# Side-chain swaps in a minibinder against a probable molybdenum cofactor guanylyltransferase

The target is a probable molybdenum cofactor guanylyltransferase from Bacillaceae.

Target sequence: MKDTEKRKSETTAILLAGGKSSRMGVNKALLSMSHGVNIAAIAGELEKEAGGALLITNTPESYKFLGLPMIADRYKDSGPLGGIHAGLCASKTDINLIAACDMPFIKAEAAREMVMHIGEYDAAVPEIHGQMHPLFAVYRRSCLPVLQACLEEGQLRVRQFLNGVRVKVLKETDFKLFHQQPEFFPHIFYNMNDREEYEKAKKLEREYRHFLN

Starting binder sequence: MTEEEMKEILRRMAERKLKRLTARQKRILKAAGKEGARNPKLQAQLEETTRQKREVRQILRELAQ

Structure prediction before any mutation:
Amino acid sequence: MKDTEKRKSETTAILLAGGKSSRMGVNKALLSMSHGVNIAAIAGELEKEAGGALLITNTPESYKFLGLPMIADRYKDSGPLGGIHAGLCASKTDINLIAACDMPFIKAEAAREMVMHIGEYDAAVPEIHGQMHPLFAVYRRSCLPVLQACLEEGQLRVRQFLNGVRVKVLKETDFKLFHQQPEFFPHIFYNMNDREEYEKAKKLEREYRHFLN
Amino acid sequence: MTEEEMKEILRRMAERKLKRLTARQKRILKAAGKEGARNPKLQAQLEETTRQKREVRQILRELAQ
Repeated sequence: MKDTEKRKSETTAILLAGGKSSRMGVNKALLSMSHGVNIAAIAGELEKEAGGALLITNTPESYKFLGLPMIADRYKDSGPLGGIHAGLCASKTDINLIAACDMPFIKAEAAREMVMHIGEYDAAVPEIHGQMHPLFAVYRRSCLPVLQACLEEGQLRVRQFLNGVRVKVLKETDFKLFHQQPEFFPHIFYNMNDREEYEKAKKLEREYRHFLN
Repeated sequence: MTEEEMKEILRRMAERKLKRLTARQKRILKAAGKEGARNPKLQAQLEETTRQKREVRQILRELAQ
């Protein structure tokens, strides 16, 4: 218990509220499900495992209702690396939880396990069913010089960034939550990229409501 | 030597330096990926190399004016 509280105080949650997806025609972060507005639900969930949260946005007026500190991305049009860079620069802790707004089923327990597994690595990144999830992952501030170099070179690929840091890759079996809830666990990593995927997310939310509480 | 000839010499020198710094940066990034970006020596080397590339690029921009 006290180790958990110390870990929280040394961890910052960084939410990436990127621009609207043109495919959906709406801001994904502001979409609603039964848990409320998605970005608010994600923020509340991650604050269970962090001492505070930061929001990375270039449209702060849209997010004032969250009451979170808001930071603009310094690297215009640089995708998620720009957001991660801005968050790590603003953070006052070495350990940082990154979350994108398109993952509505994020669970604090999965985030906690990633923090617990980072050890001496620069990052802890899940690879679930063979897919890396660098936008629900843990990064140390030691990633900043590598992010800076990538951004200044116009190297916007997340994989290229990850090649320049020491990454702890976390498989399903590295999570106690996978063992405890194997049918629900993969849905934590569900991404919404268009209207069809949003409608599917609402169906999944009903199916797994018990676990999402 | 004309002003344009001097600018061309300086441009080529700056471009060669930028190429050397880029190769150095790639080596540092590869080492950081293996040893960890938390290594303070590698961190300092990467920051200095990035700063030097920024300076050389500024020189190239000025020569293009």

All structures and outcomes here are computed predictions, and none has been tested by experiment.

## 1. Candidate A32Y

With the swap A32Y, in the binder's first helix, computed binding goes up. Ala32 only grazes the target's Asp122, Gly164, Val165 and Arg166. Tyr32 donates a hydrogen bond to the backbone of target Ser142 and rests against Val146 and Val165. Tyrosine probably suits this site because it offers a ring to the valines and a hydroxyl to the backbone.

Nearby, binder Gly33 gains a backbone-to-backbone hydrogen bond with target Gly164, while binder Arg38 leaves the target's Asp122 and Arg140 for Arg166. This candidate becomes the current lead.

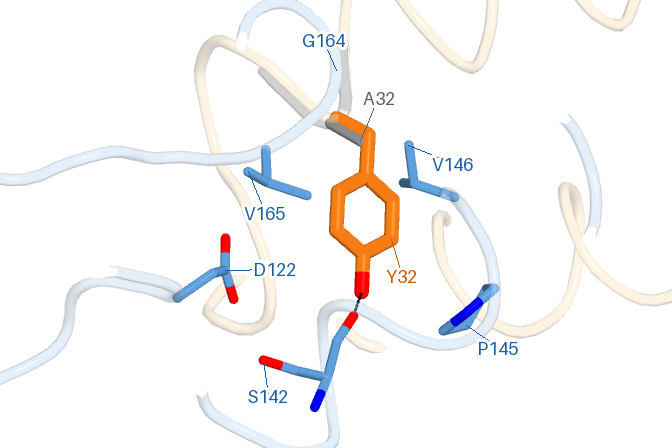
The A32Y swap, with the old side chain in gray, the new one in orange, and target residues including Ser142, Val146 and Val165 in blue. Each close-up shows one of several predicted models, with close polar atoms joined by dashes; the discussion ignores those that don't recur across predictions.

## 2. Candidate L29F

L29F, also in the first helix, leaves computed binding about the same. Leu29 lies against target Val146, and Phe29 keeps that contact while reaching the target's Ala149, Cys150 and Gly164. Touching more surface brings no clear benefit, perhaps because leucine already supplies the hydrophobic contact that matters. The current lead keeps Leu29.

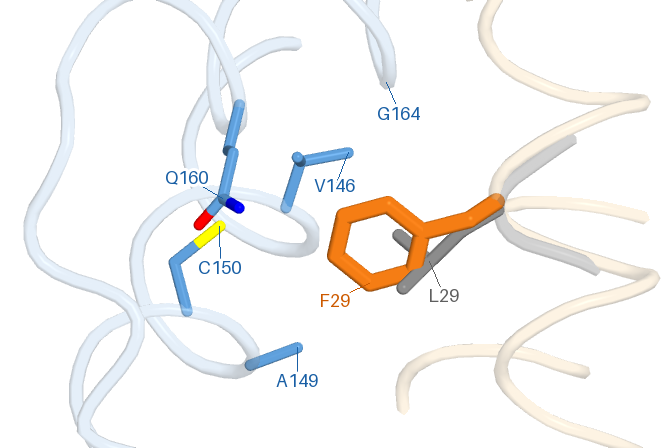
L29F beside the target's Val146, Ala149, Cys150 and Gly164.

## 3. Candidate Y32M

Computed binding goes down sharply with Y32M. Tyr32 bonds to the backbone of target Ser142 and covers Val146 and Val165, whereas the methionine variant cannot be placed reliably on the target. Methionine is hydrophobic but flexible and has no hydroxyl, which suggests that the rigid ring, the hydrogen bond or both are important. Tyr32 stays.

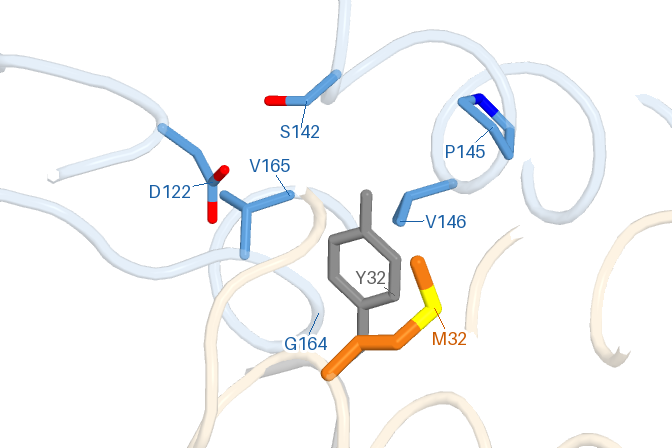
Y32M with the target's Ser142, Pro145, Val146 and Val165.

## 4. Candidate E35D

E35D, late in the first helix, sends computed binding far down. Glu35 only brushes target Arg166, yet with Asp35 the prediction settles on no clear binding arrangement. The swap keeps the negative charge and shortens the side chain by one carbon. So faint a contact does not explain so large a loss. The current lead retains Glu35.

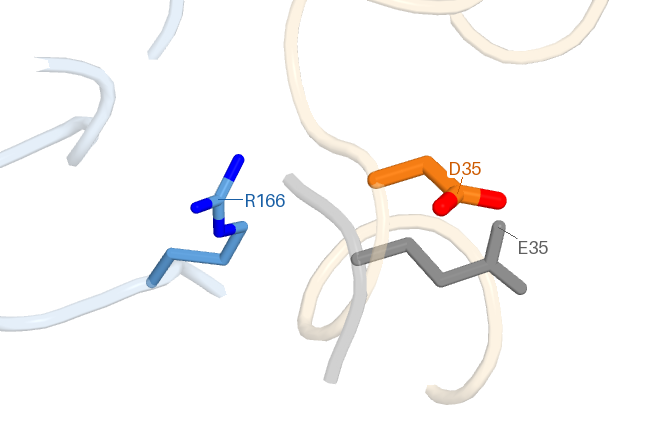
E35D shown with target Arg166.

## 5. Candidate R57N

In the binder's second helix, R57N brings computed binding down steeply. Arg57 forms a salt bridge with target Glu153; with asparagine, the binder's placement becomes uncertain. A short, neutral amide has neither the reach nor the charge of arginine, so loss of the ion pair is a likely cause. Arg57 is kept.

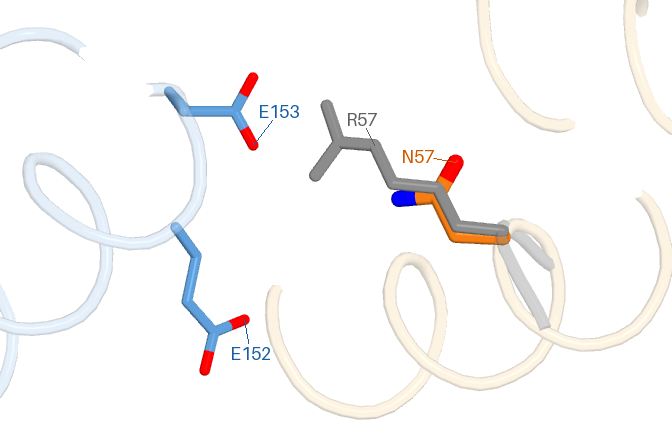
R57N laid onto the earlier design's pose, with target Glu152 and Glu153.

## 6. Candidate A37G

The swap A37G, in the loop between the binder's helices, lowers computed binding greatly. Ala37 uses its backbone to hydrogen-bond with target Asp122, and the glycine variant yields no dependable model of the complex. Glycine could make the same bond, so the cost may lie in a more flexible loop that holds its backbone in place less well. The swap is dropped.

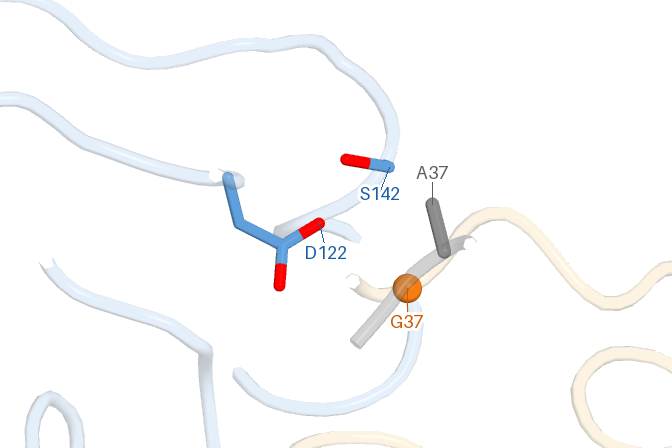
A37G near the target's Asp122 and Ser142.

## 7. Candidate L46I

Computed binding falls a long way with L46I, in the second helix. Leu46 sits against the target's Pro145 and Val146, but the isoleucine variant has no well-defined position on the target. The two side chains are equal in size, which points to shape: isoleucine branches next to the backbone and may fit this surface, or the helix itself, less comfortably. Leu46 remains.

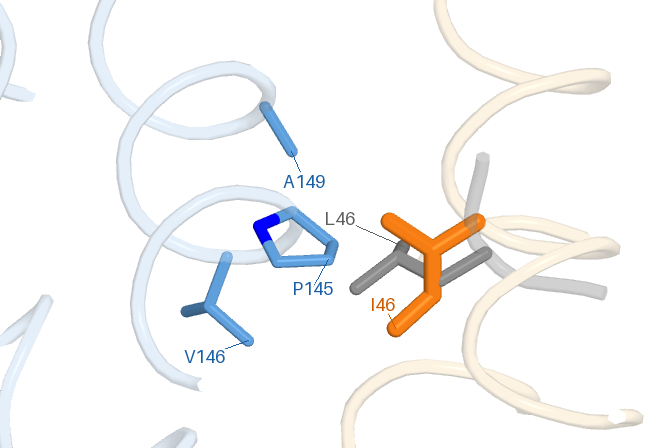
L46I with target Pro145, Val146 and Ala149.

## 8. Candidate Q43N

With Q43N, one turn earlier in that helix, computed binding goes far down. Gln43 touches target Pro145, and the modelled complex becomes unreliable with Asn43. Asparagine keeps the amide but is shorter and less favorable in helices, and either difference could contribute. The current lead is unchanged.

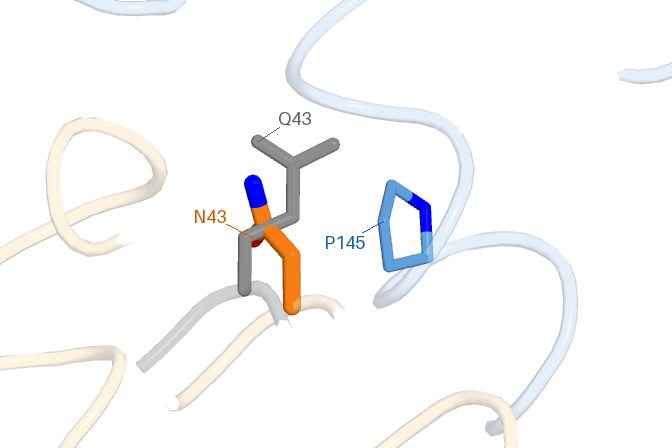
Q43N beside target Pro145.

## 9. Candidate G33V

G33V, in the first helix, takes computed binding down heavily. Gly33 comes close enough to target Gly164 for their backbones to hydrogen-bond, while the valine variant finds no convincing fit. Such a close approach probably leaves little room for a branched side chain. Gly33 is retained.

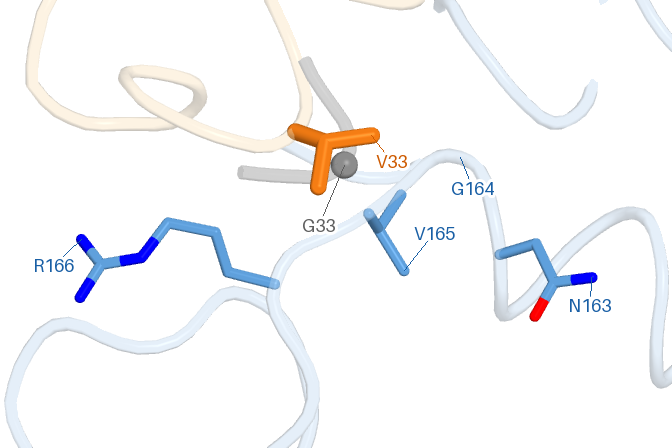
G33V alongside the target stretch from Asn163 to Arg166.

## 10. Candidate Q43W

Computed binding goes up with Q43W. Where Gln43 meets only target Pro145, Trp43 lies against both Ser142 and Pro145. A broad aromatic face is a good partner for a proline ring, which plausibly explains the gain. Packing around that proline also shifts, as binder Tyr32 comes into contact with it and binder Glu47 loses contact. The candidate, now carrying A32Y+Q43W, becomes the current lead.

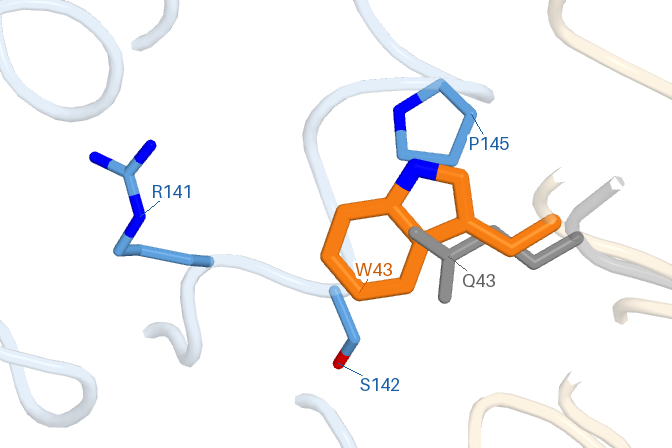
Q43W with the target's Arg141, Ser142 and Pro145.

## 11. Candidate A37R

The loop swap A37R moves computed binding up. Arg37 keeps the backbone hydrogen bond that alanine makes to target Asp122 and adds packing against the target's Glu120, Asp122 and Arg140. The acidic neighbors may help accommodate its positive charge, although no salt bridge is modelled. The added contact apparently outweighs any repulsion from target Arg140. The current lead is now A32Y+A37R+Q43W.

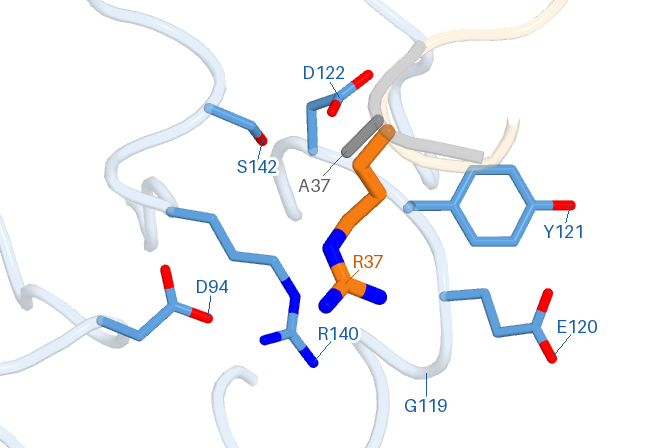
A37R among target residues including Glu120, Asp122 and Arg140.

## 12. Candidate L29T

With L29T, computed binding goes down. Leu29 rests on target Val146, whereas Thr29 only skims Val146 and Gly164. Binder Trp43 also loses a contact with target Arg141 that it has in the current lead. Since phenylalanine is tolerated here, threonine is probably too small or too polar to cover the valine. Leu29 stays.

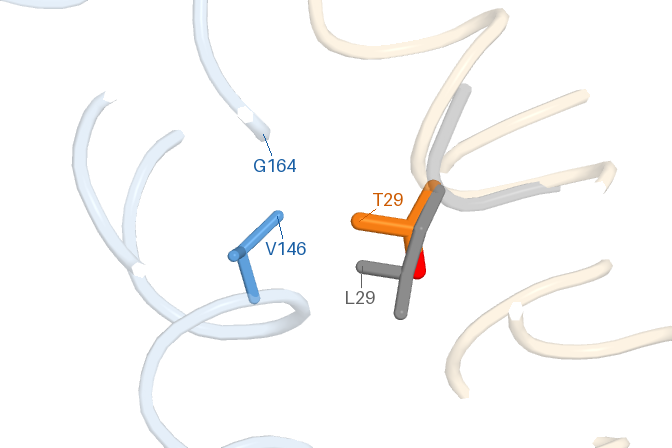
L29T near target Val146 and Gly164.

## 13. Candidate E35D

E35D, made this time on the lead carrying Arg37 and Trp43, drives computed binding far down. The glancing contact between Glu35 and target Arg166 disappears, and Asp35 has no lasting partner on the target.

Other parts of the interface shift too. Binder Arg37 loses its backbone bond to target Asp122, instead bonding to the backbone of target Glu120 and touching Ser142. Binder Tyr32 loses target Val165, and binder Gln25 loses target Glu153. Glu35 may therefore act indirectly, by supporting the end of the helix and the adjoining loop, and it is kept.

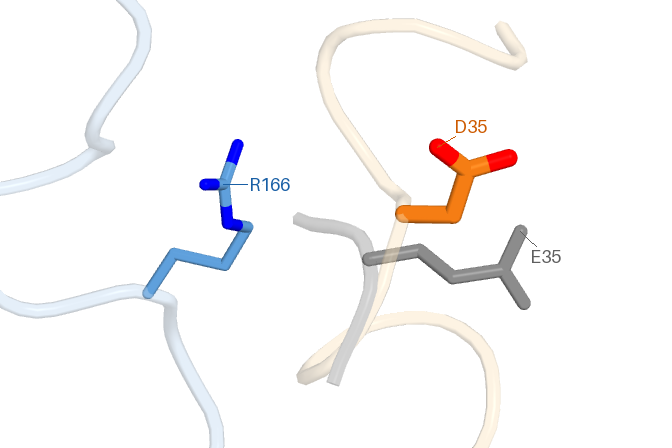
E35D and the target's Arg166 in close-up.

## 14. Candidate L29F

When L29F is made on this newer lead, computed binding holds roughly level. Phe29 preserves leucine's contact with target Val146 and adds Cys150 and Gly164, while binder Leu46 picks up target Ala149. As before, a wider footprint gives no clear predicted advantage, and the current lead keeps leucine.

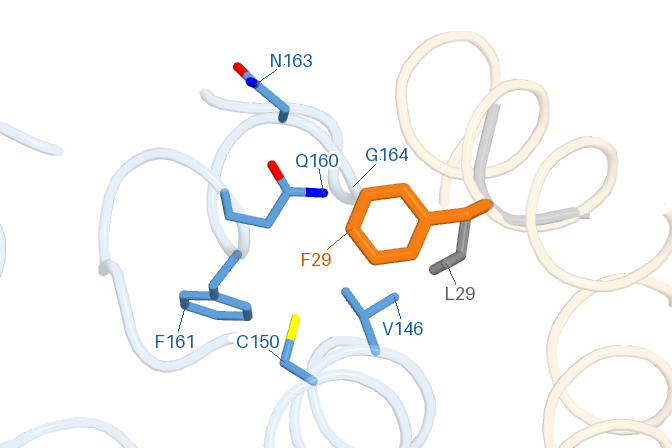
L29F with target residues including Val146, Cys150 and Gly164.

## 15. Candidate W43M

Computed binding drops sharply with W43M. Trp43 spans the target's Arg141, Ser142 and Pro145, and Met43 retains Ser142 and Pro145. Binder Glu47 returns to target Pro145 as binder Tyr32 leaves it, and binder Gln25 parts from target Glu153. A flexible hydrophobic chain seems a poor substitute for the flat indole ring. Trp43 remains.

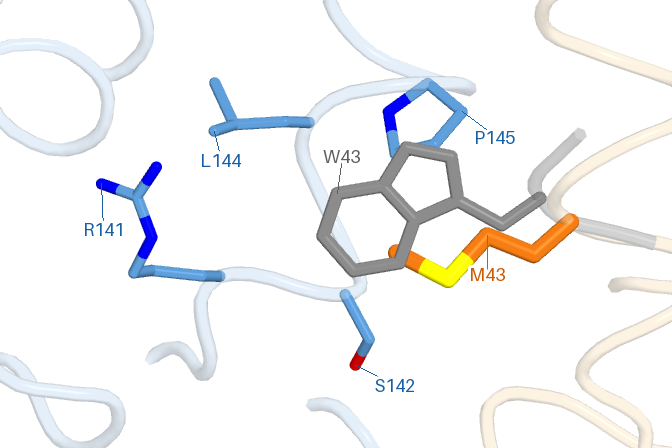
W43M beside the target's Arg141, Ser142, Leu144 and Pro145.

## 16. Candidate W43Q

W43Q restores the starting residue, and computed binding goes down. Gln43 reaches only target Pro145, giving up Arg141 and Ser142. The binder's Gln25, Tyr32 and Glu47 change contacts as they do with methionine, and binder Arg57 gains a hydrogen bond to the backbone of target Glu152.

The reversal supports the value of tryptophan. Glutamine costs less than methionine despite touching less of the target, a difference that the contacts at this position do not explain. The current lead stands.

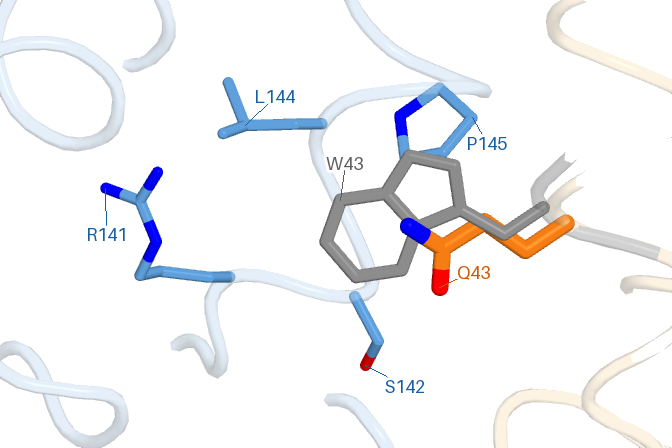
W43Q with target Arg141, Ser142, Leu144 and Pro145.

## 17. Candidate R57Q

R57Q pushes computed binding far down. Arg57 pairs with target Glu153, and with Gln57 the binder's position can no longer be predicted with confidence. Glutamine is longer than asparagine but equally uncharged, so the result strengthens the inference that the salt bridge matters. Arg57 is retained.

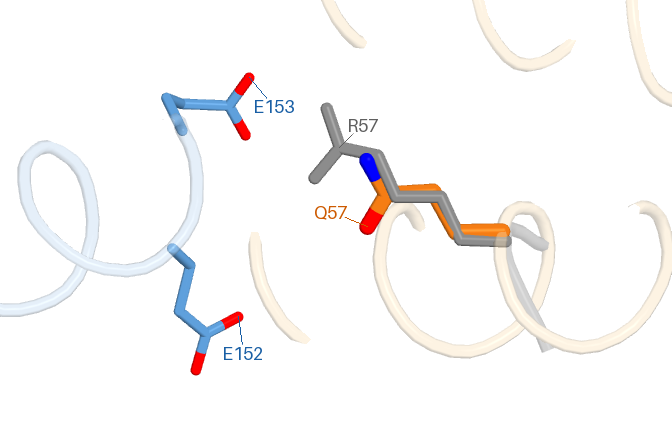
R57Q superimposed on the earlier design's pose, with target Glu152 and Glu153.

## The final design

The best design overall is candidate 11, which carries A32Y+A37R+Q43W. Its computed binding is far above that of the starting design, and its interface is predicted with confidence.

Final binder sequence: MTEEEMKEILRRMAERKLKRLTARQKRILKAYGKEGRRNPKLWAQLEETTRQKREVRQILRELAQ

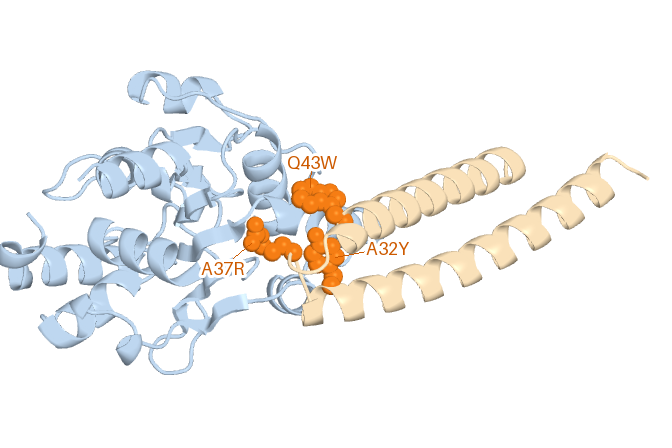
The whole final complex, with the target in pale blue, the binder in pale orange, and the side chains changed by A32Y+A37R+Q43W as orange spheres.

## What this target wants from a binder

The predictions favor aromatic and hydrophobic side chains around the target's Ser142, Pro145 and Val146. On the binder, that means tyrosine at 32 for both packing and a hydrogen bond, tryptophan at 43 for its broad face, and leucine at 46. Position 29 does about equally well with leucine or phenylalanine.

Beside this patch, the models favor close backbone contacts: binder Gly33 with target Gly164, binder Lys34 with target Arg166, and binder Arg37 with target Asp122. Glycine is preferred to valine at 33, and the long side chain of arginine does best at 37. Glutamate is strongly preferred to aspartate at 35, although it makes little direct contact.

At the target's acidic Glu152 and Glu153, the predictions favor long, positive side chains. Binder Arg54 pairs with Glu152, and binder Lys53 and Arg57 pair with Glu153, though only Arg57 is tested by a swap.

The changes to avoid, according to the predictions, are neutral amides at 57, loss of the ring at 32 or 43, glycine at 37, and the beta-branched residues tried at 29, 33 and 46. Even conservative swaps call for care, since E35D, Q43N and L46I each send computed binding far down.